Scientist: The target is the bacterial addiction module toxin RelE: MKNFGKKQKNMPKIFWKNSVLRDIKNIDTKMQNSIRKIVENEIASNPNKGKPLKGFFNKCYSYRIGNYRIIYTAVHDGILILRVGHRKDVYRE

The starting binder is a nanobody: EVQLVESGGGLVQAGESLRLSCAASGSTSDIFAMGWYRQPPGKQREGVAAIVITDATIYAESVKGRFAISKANAKNTVYLQMNSLRPEDTAVYYCKVLRGFGEYWGQGTQVTVSS

Where do they meet?

Colleague: Numbering each chain sequentially, without an antibody scheme, binder CDR1 and CDR3 cover target strand residues including Ile71, Leu82 and Arg83. CDR2 and the framework meet a target loop carrying Phe56 and Phe57. All structures and binding changes here are computed predictions, unconfirmed by measurement.

Scientist: Binder Gly35 grazes target Phe57. With isoleucine in its place, is predicted binding tightened or loosened?

Colleague: Loosened, by the look of it, so the starting design stays. No reliable pose emerges; isoleucine may crowd Phe57.

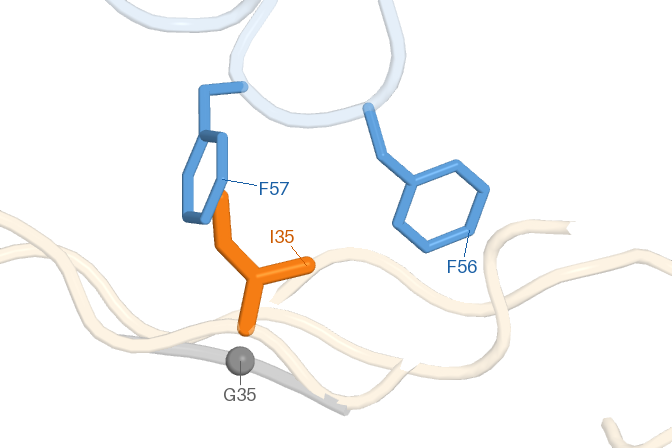
Isoleucine (orange) in place of Gly35 (gray), overlaid on the earlier pose, with target Phe56 and Phe57 (blue). Throughout, dashed lines are the polar contacts of just the one model drawn; some don't hold up in repeat predictions, and the text doesn't count them.

Scientist: Binder Phe32 rests against target Cys60, Ile71 and Leu82. Is leucine in its place expected to keep, gain or lose binding?

Colleague: Likely to gain, making this the best design so far. Leucine retains only Leu82, but binder Asp30 trades its hydrogen bond to target Ser19 for salt bridges with target Lys17 and Arg83. Some packing shifts elsewhere too. The smaller side chain may let CDR1 settle differently.

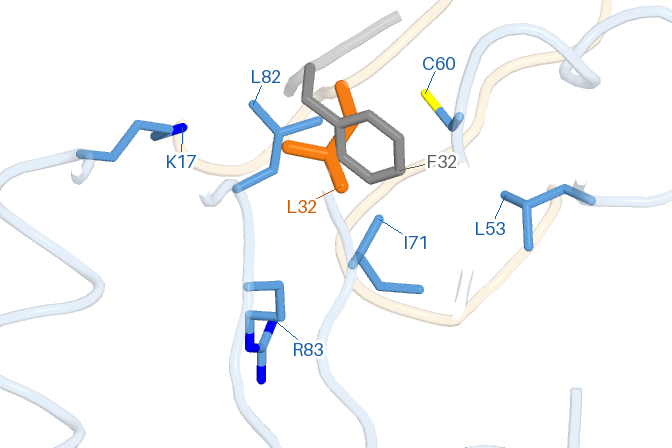
Leucine in place of Phe32, with target Lys17, Cys60, Ile71, Leu82 and Arg83.

Scientist: Next come glutamine in place of Leu32, which contacts target Leu82, and aspartate in place of Gly100, which skims target Arg83. True or false: they would cost predicted binding.

Colleague: True, a great deal, and neither is kept. The pose is uncertain. Polar glutamine may suit that hydrophobic patch poorly, but either mutation could be responsible.

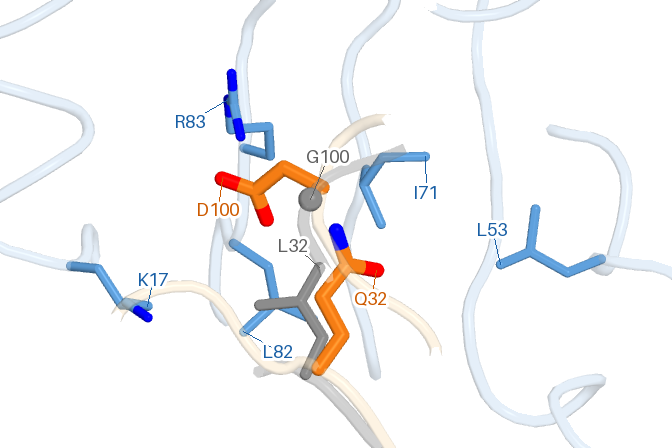
Glutamine and aspartate in place of Leu32 and Gly100, overlaid on the earlier pose, with target Leu82 and Arg83.

Scientist: In CDR3, Gly102 hardly reaches target Glu93. Does asparagine in its place tighten or loosen modelled binding?

Colleague: It tightens it greatly, and is carried forward. Asparagine hydrogen-bonds to the backbone of target Val90, and replacing flexible glycine may also steady the loop.

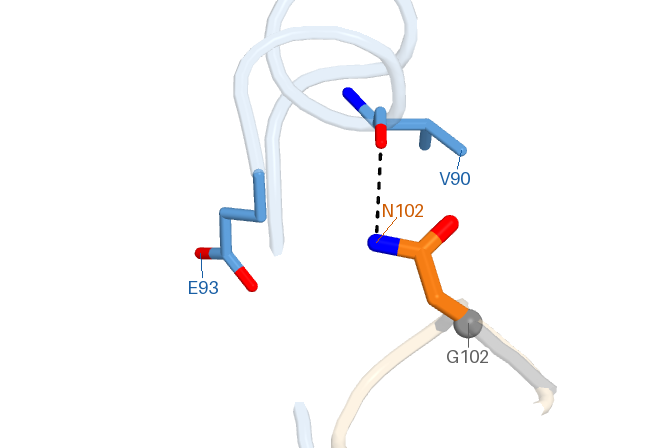
Asparagine in place of Gly102, with target Val90 and Glu93.

Scientist: Take histidine in place of that Asn102, plus methionine in place of Thr54, which brushes target Thr73, Ala74, Val75 and Leu80. Should this candidate keep, gain or lose binding?

Colleague: It is predicted to lose heavily, so both are dropped. There is no dependable pose, and I cannot separate the two mutations' effects.

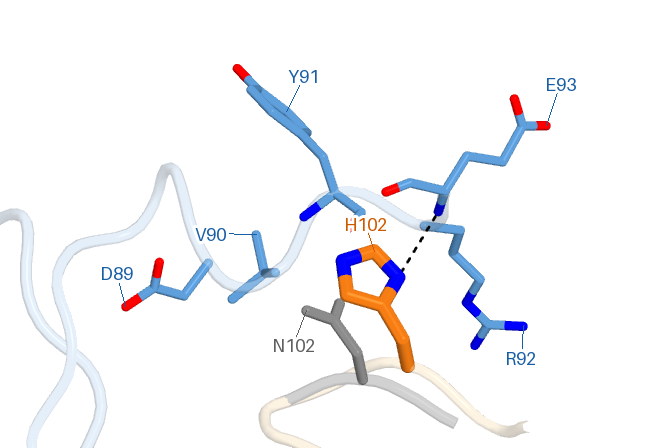
Histidine in place of Asn102, with target Asp89 through Glu93.

Scientist: Binder Val52 touches target Cys60, while binder Ile58 touches target Phe56 and Lys59. True or false: isoleucine in place of Val52 with threonine in place of Ile58 would cost binding.

Colleague: False; predicted binding improves, and this becomes the best design so far. Ile52 spans target Lys59, Cys60 and Thr73, Thr58 retains Phe56, and binder Ile53 picks up target Lys17. The larger Ile52 may fill space better, though the credit belongs to the pair.

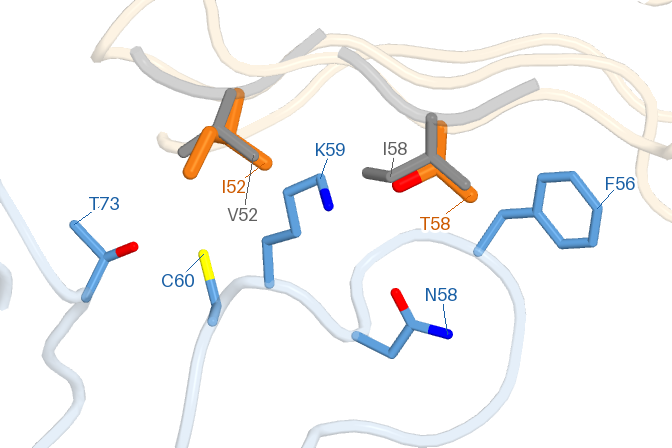
Isoleucine and threonine in place of Val52 and Ile58, with target Phe56, Lys59, Cys60 and Thr73.

Scientist: Binder Thr54 lightly touches target Thr73, Val75 and Leu80. With glycine in its place, is predicted binding tighter or looser?

Colleague: Much looser, so threonine stays. Glycine grazes only Val75. Such faint contacts hardly explain the loss; perhaps CDR2 becomes too flexible.

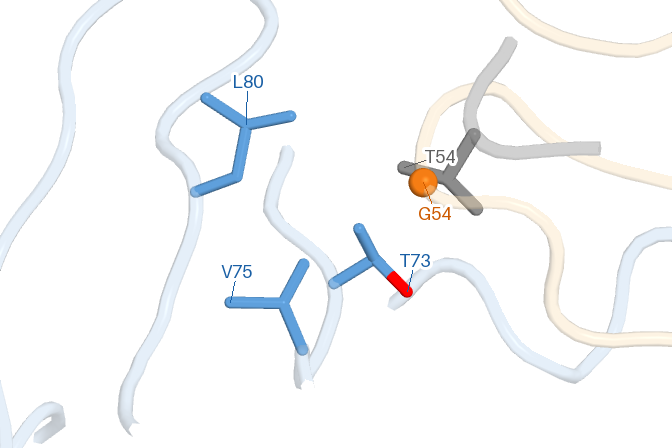
Glycine in place of Thr54, with target Thr73, Val75 and Leu80.

Scientist: Binder Ser27 has no lasting contact with the target. What is expected of binding with proline in its place?

Colleague: It is likely to hold level, so serine remains. Proline makes no stable contact either, which probably explains the tolerance.

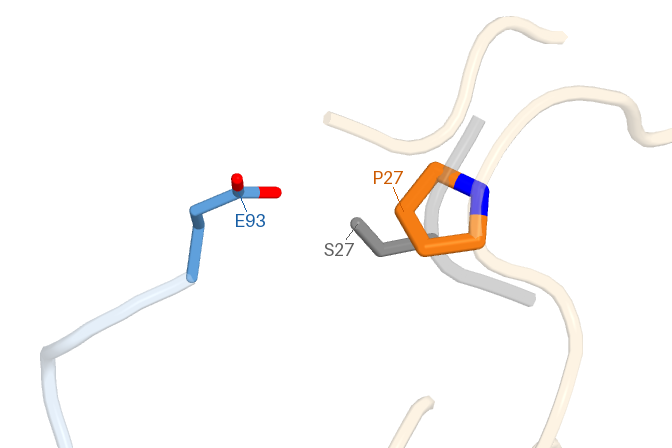
Proline in place of Ser27, with target Glu93.

Scientist: In CDR3, Leu98 lies against target Phe57. True or false: isoleucine in its place would cost binding.

Colleague: True, the predicted loss is large, and leucine stays. Isoleucine still meets Phe57, so the contacts don't explain it. Branching nearer the backbone may fit poorly.

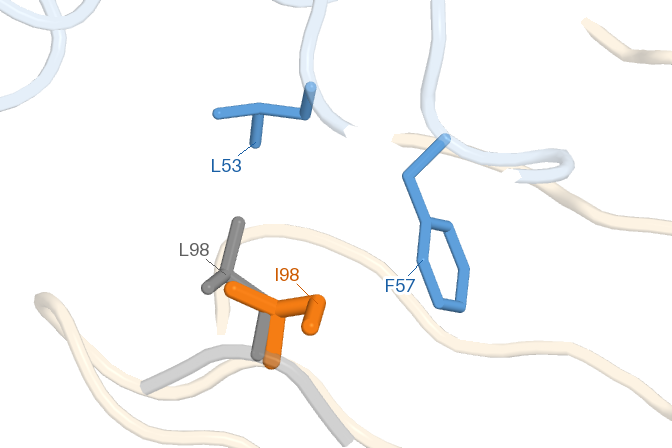
Isoleucine in place of Leu98, with target Leu53 and Phe57.

Scientist: Binder Leu32 now sits against target Ile71 and Leu82. With phenylalanine back in its place, does modelled binding tighten or loosen?

Colleague: It loosens sharply, so leucine is retained. The ring adds target Leu53 and Cys60, and binder Thr57 gains a backbone hydrogen bond to target Lys59. However, binder Asp30 loses target Lys17, and binder Ile53 loses target Leu82. The extra bulk seems to displace more useful interactions.

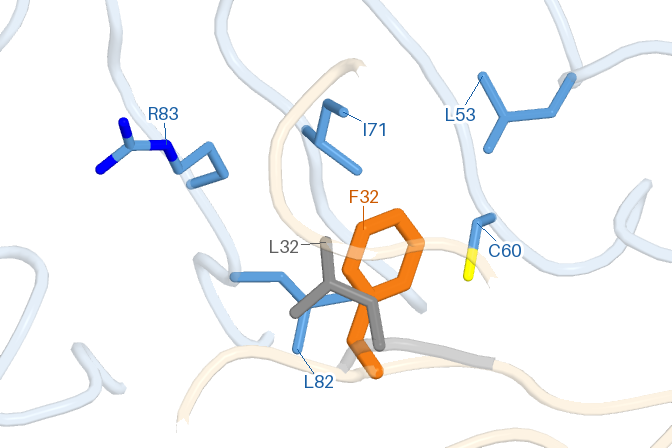
Phenylalanine in place of Leu32, with target Leu53, Cys60, Ile71 and Leu82.

Scientist: Binder Tyr59 just brushes target Phe56. Would threonine in its place be expected to keep, gain or lose binding?

Colleague: Likely to keep it, and the design is unchanged. Threonine's contact is equally faint, suggesting the tyrosine ring contributes little.

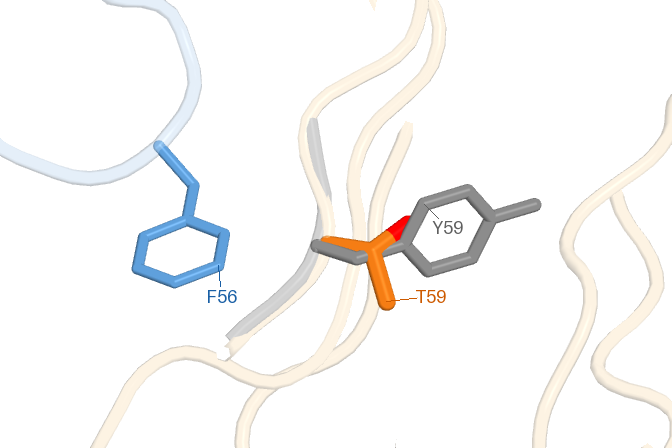
Threonine in place of Tyr59, with target Phe56.

Scientist: Binder Ala33 nestles against target Phe57. True or false: tyrosine in its place would cost binding.

Colleague: True, predicted binding falls steeply, so alanine stays. No convincing pose is found. As at binder position 35, there is probably little room beside Phe57.

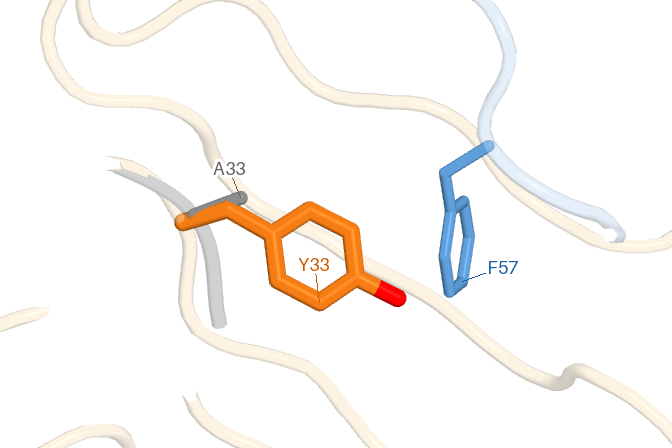
Tyrosine in place of Ala33, overlaid on the earlier pose, with target Phe57.

Scientist: With glutamine in place of Ser27, which still lacks a regular target partner, is predicted binding tightened or loosened?

Colleague: Seemingly neither, so it is not adopted. The longer side chain finds no consistent partner, suggesting this position lies outside the interface.

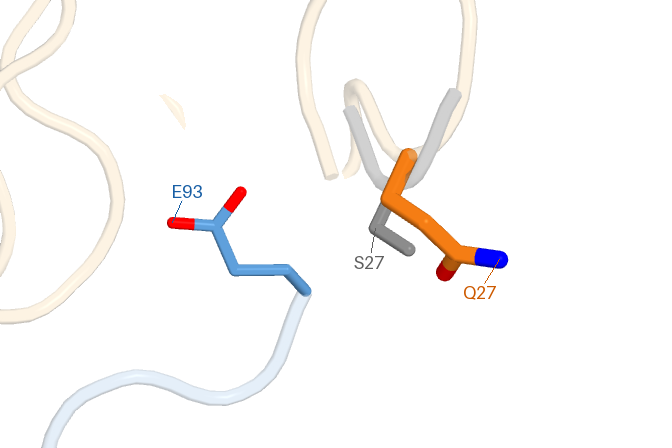
Glutamine in place of Ser27, with target Glu93.

Scientist: Binder Val97 scarcely meets target Phe57. Should isoleucine in its place keep, gain or lose binding?

Colleague: It is expected to keep it, and valine remains. The contact stays marginal, so the added carbon probably offers the target nothing.

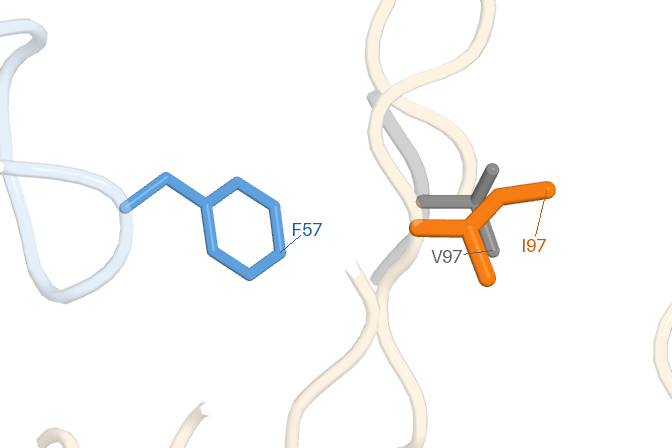
Isoleucine in place of Val97, with target Phe57.

Scientist: Binder Asp30 forms salt bridges with target Lys17 and Arg83, while binder Thr54 skims target Thr73, Val75 and Leu80. True or false: glutamate in place of each would cost binding.

Colleague: True, a large predicted loss, and both are discarded. The pose is unresolved. Glutamate might be too long for those bridges, or its charge unwelcome near Val75 and Leu80; this candidate cannot distinguish them.

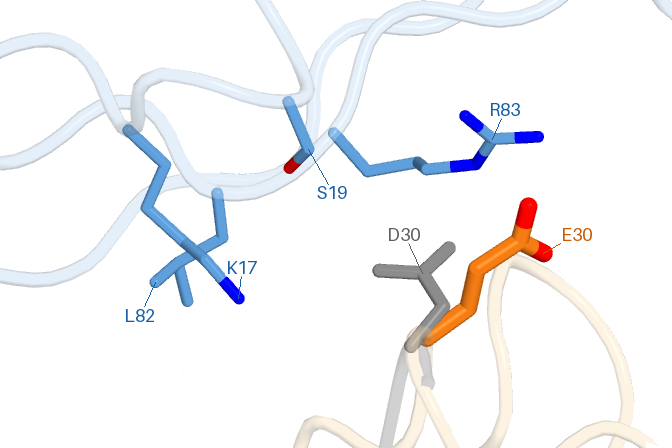
Glutamate in place of Asp30, with target Lys17 and Arg83.

Scientist: In the best design so far, binder Asn102 now only grazes target Val90. Does tyrosine in its place tighten or loosen predicted binding?

Colleague: Apparently neither, so asparagine stays. Tyrosine hydrogen-bonds to the backbones of target Asp89 and Tyr91 and lies along target Val90 through Glu93. Those contacts bring no clear gain; perhaps replacing glycine already supplies most of the benefit.

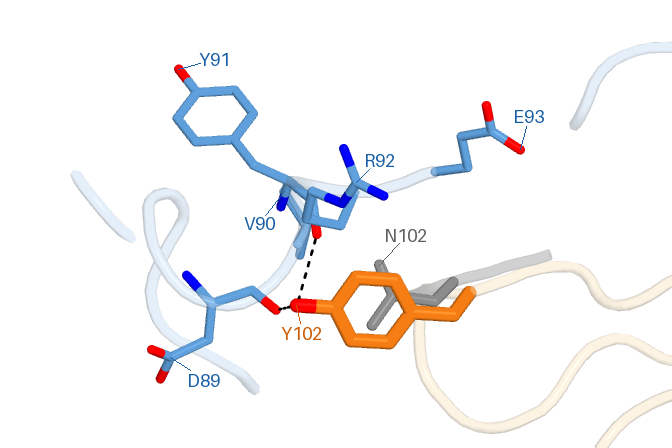
Tyrosine in place of Asn102, with target Asp89 through Glu93.

Scientist: Consider tyrosine in place of Asp30, the partner of target Lys17 and Arg83, with serine in place of Ala50, which touches target Phe56 and Phe57. Is this candidate expected to keep, gain or lose binding?

Colleague: Likely to lose, so neither is kept. Tyr30 contacts target Ser19 and Arg83 and hydrogen-bonds to target Asp23. Ser50 retains both rings and adds a hydrogen bond to Phe56's backbone. The lost salt bridges may outweigh these additions, though neither mutation is assessed alone.

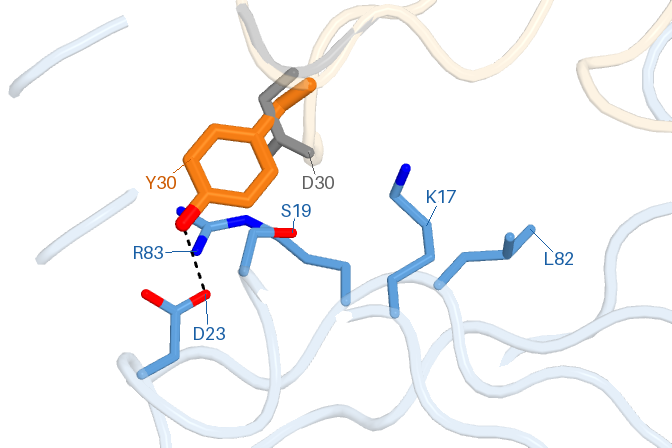
Tyrosine in place of Asp30, with target Lys17, Ser19, Asp23 and Arg83.

Scientist: Which design is best overall?

Colleague: The one carrying Leu32, Ile52, Thr58 and Asn102. Its interface is confidently modelled, and it is predicted to bind far better than the start.

Its sequence is: EVQLVESGGGLVQAGESLRLSCAASGSTSDILAMGWYRQPPGKQREGVAAIIITDATTYAESVKGRFAISKANAKNTVYLQMNSLRPEDTAVYYCKVLRGFNEYWGQGTQVTVSS

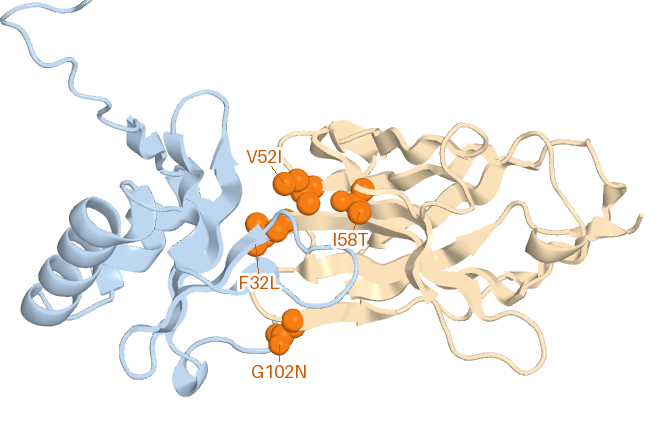
The final complex, with the target pale blue, the binder pale orange and the changed side chains as orange spheres.

Scientist: So what does this target want from a binder?

Colleague: The predictions favor a close fit around target Phe56 and Phe57, supplied by binder Ala33, Ala50, Thr58, Ala60, Lys96 and Leu98, with a hydrogen bond from binder Tyr37 to Phe56's backbone. Over the target strands, they favor hydrophobic binder residues: Leu32, Ile52, Ile53 and Phe101. They also favor binder Asp30 pairing with target Lys17 and Arg83, and asparagine or tyrosine at binder position 102, beside target Val90.

Binder positions 27, 59 and 97 seem indifferent to the mutations tried. The predictions argue against bulk at binder positions 33 and 35, phenylalanine at 32, glycine at 54 and isoleucine at 98, and they suggest caution about trading the Asp30 salt bridges for extra contacts.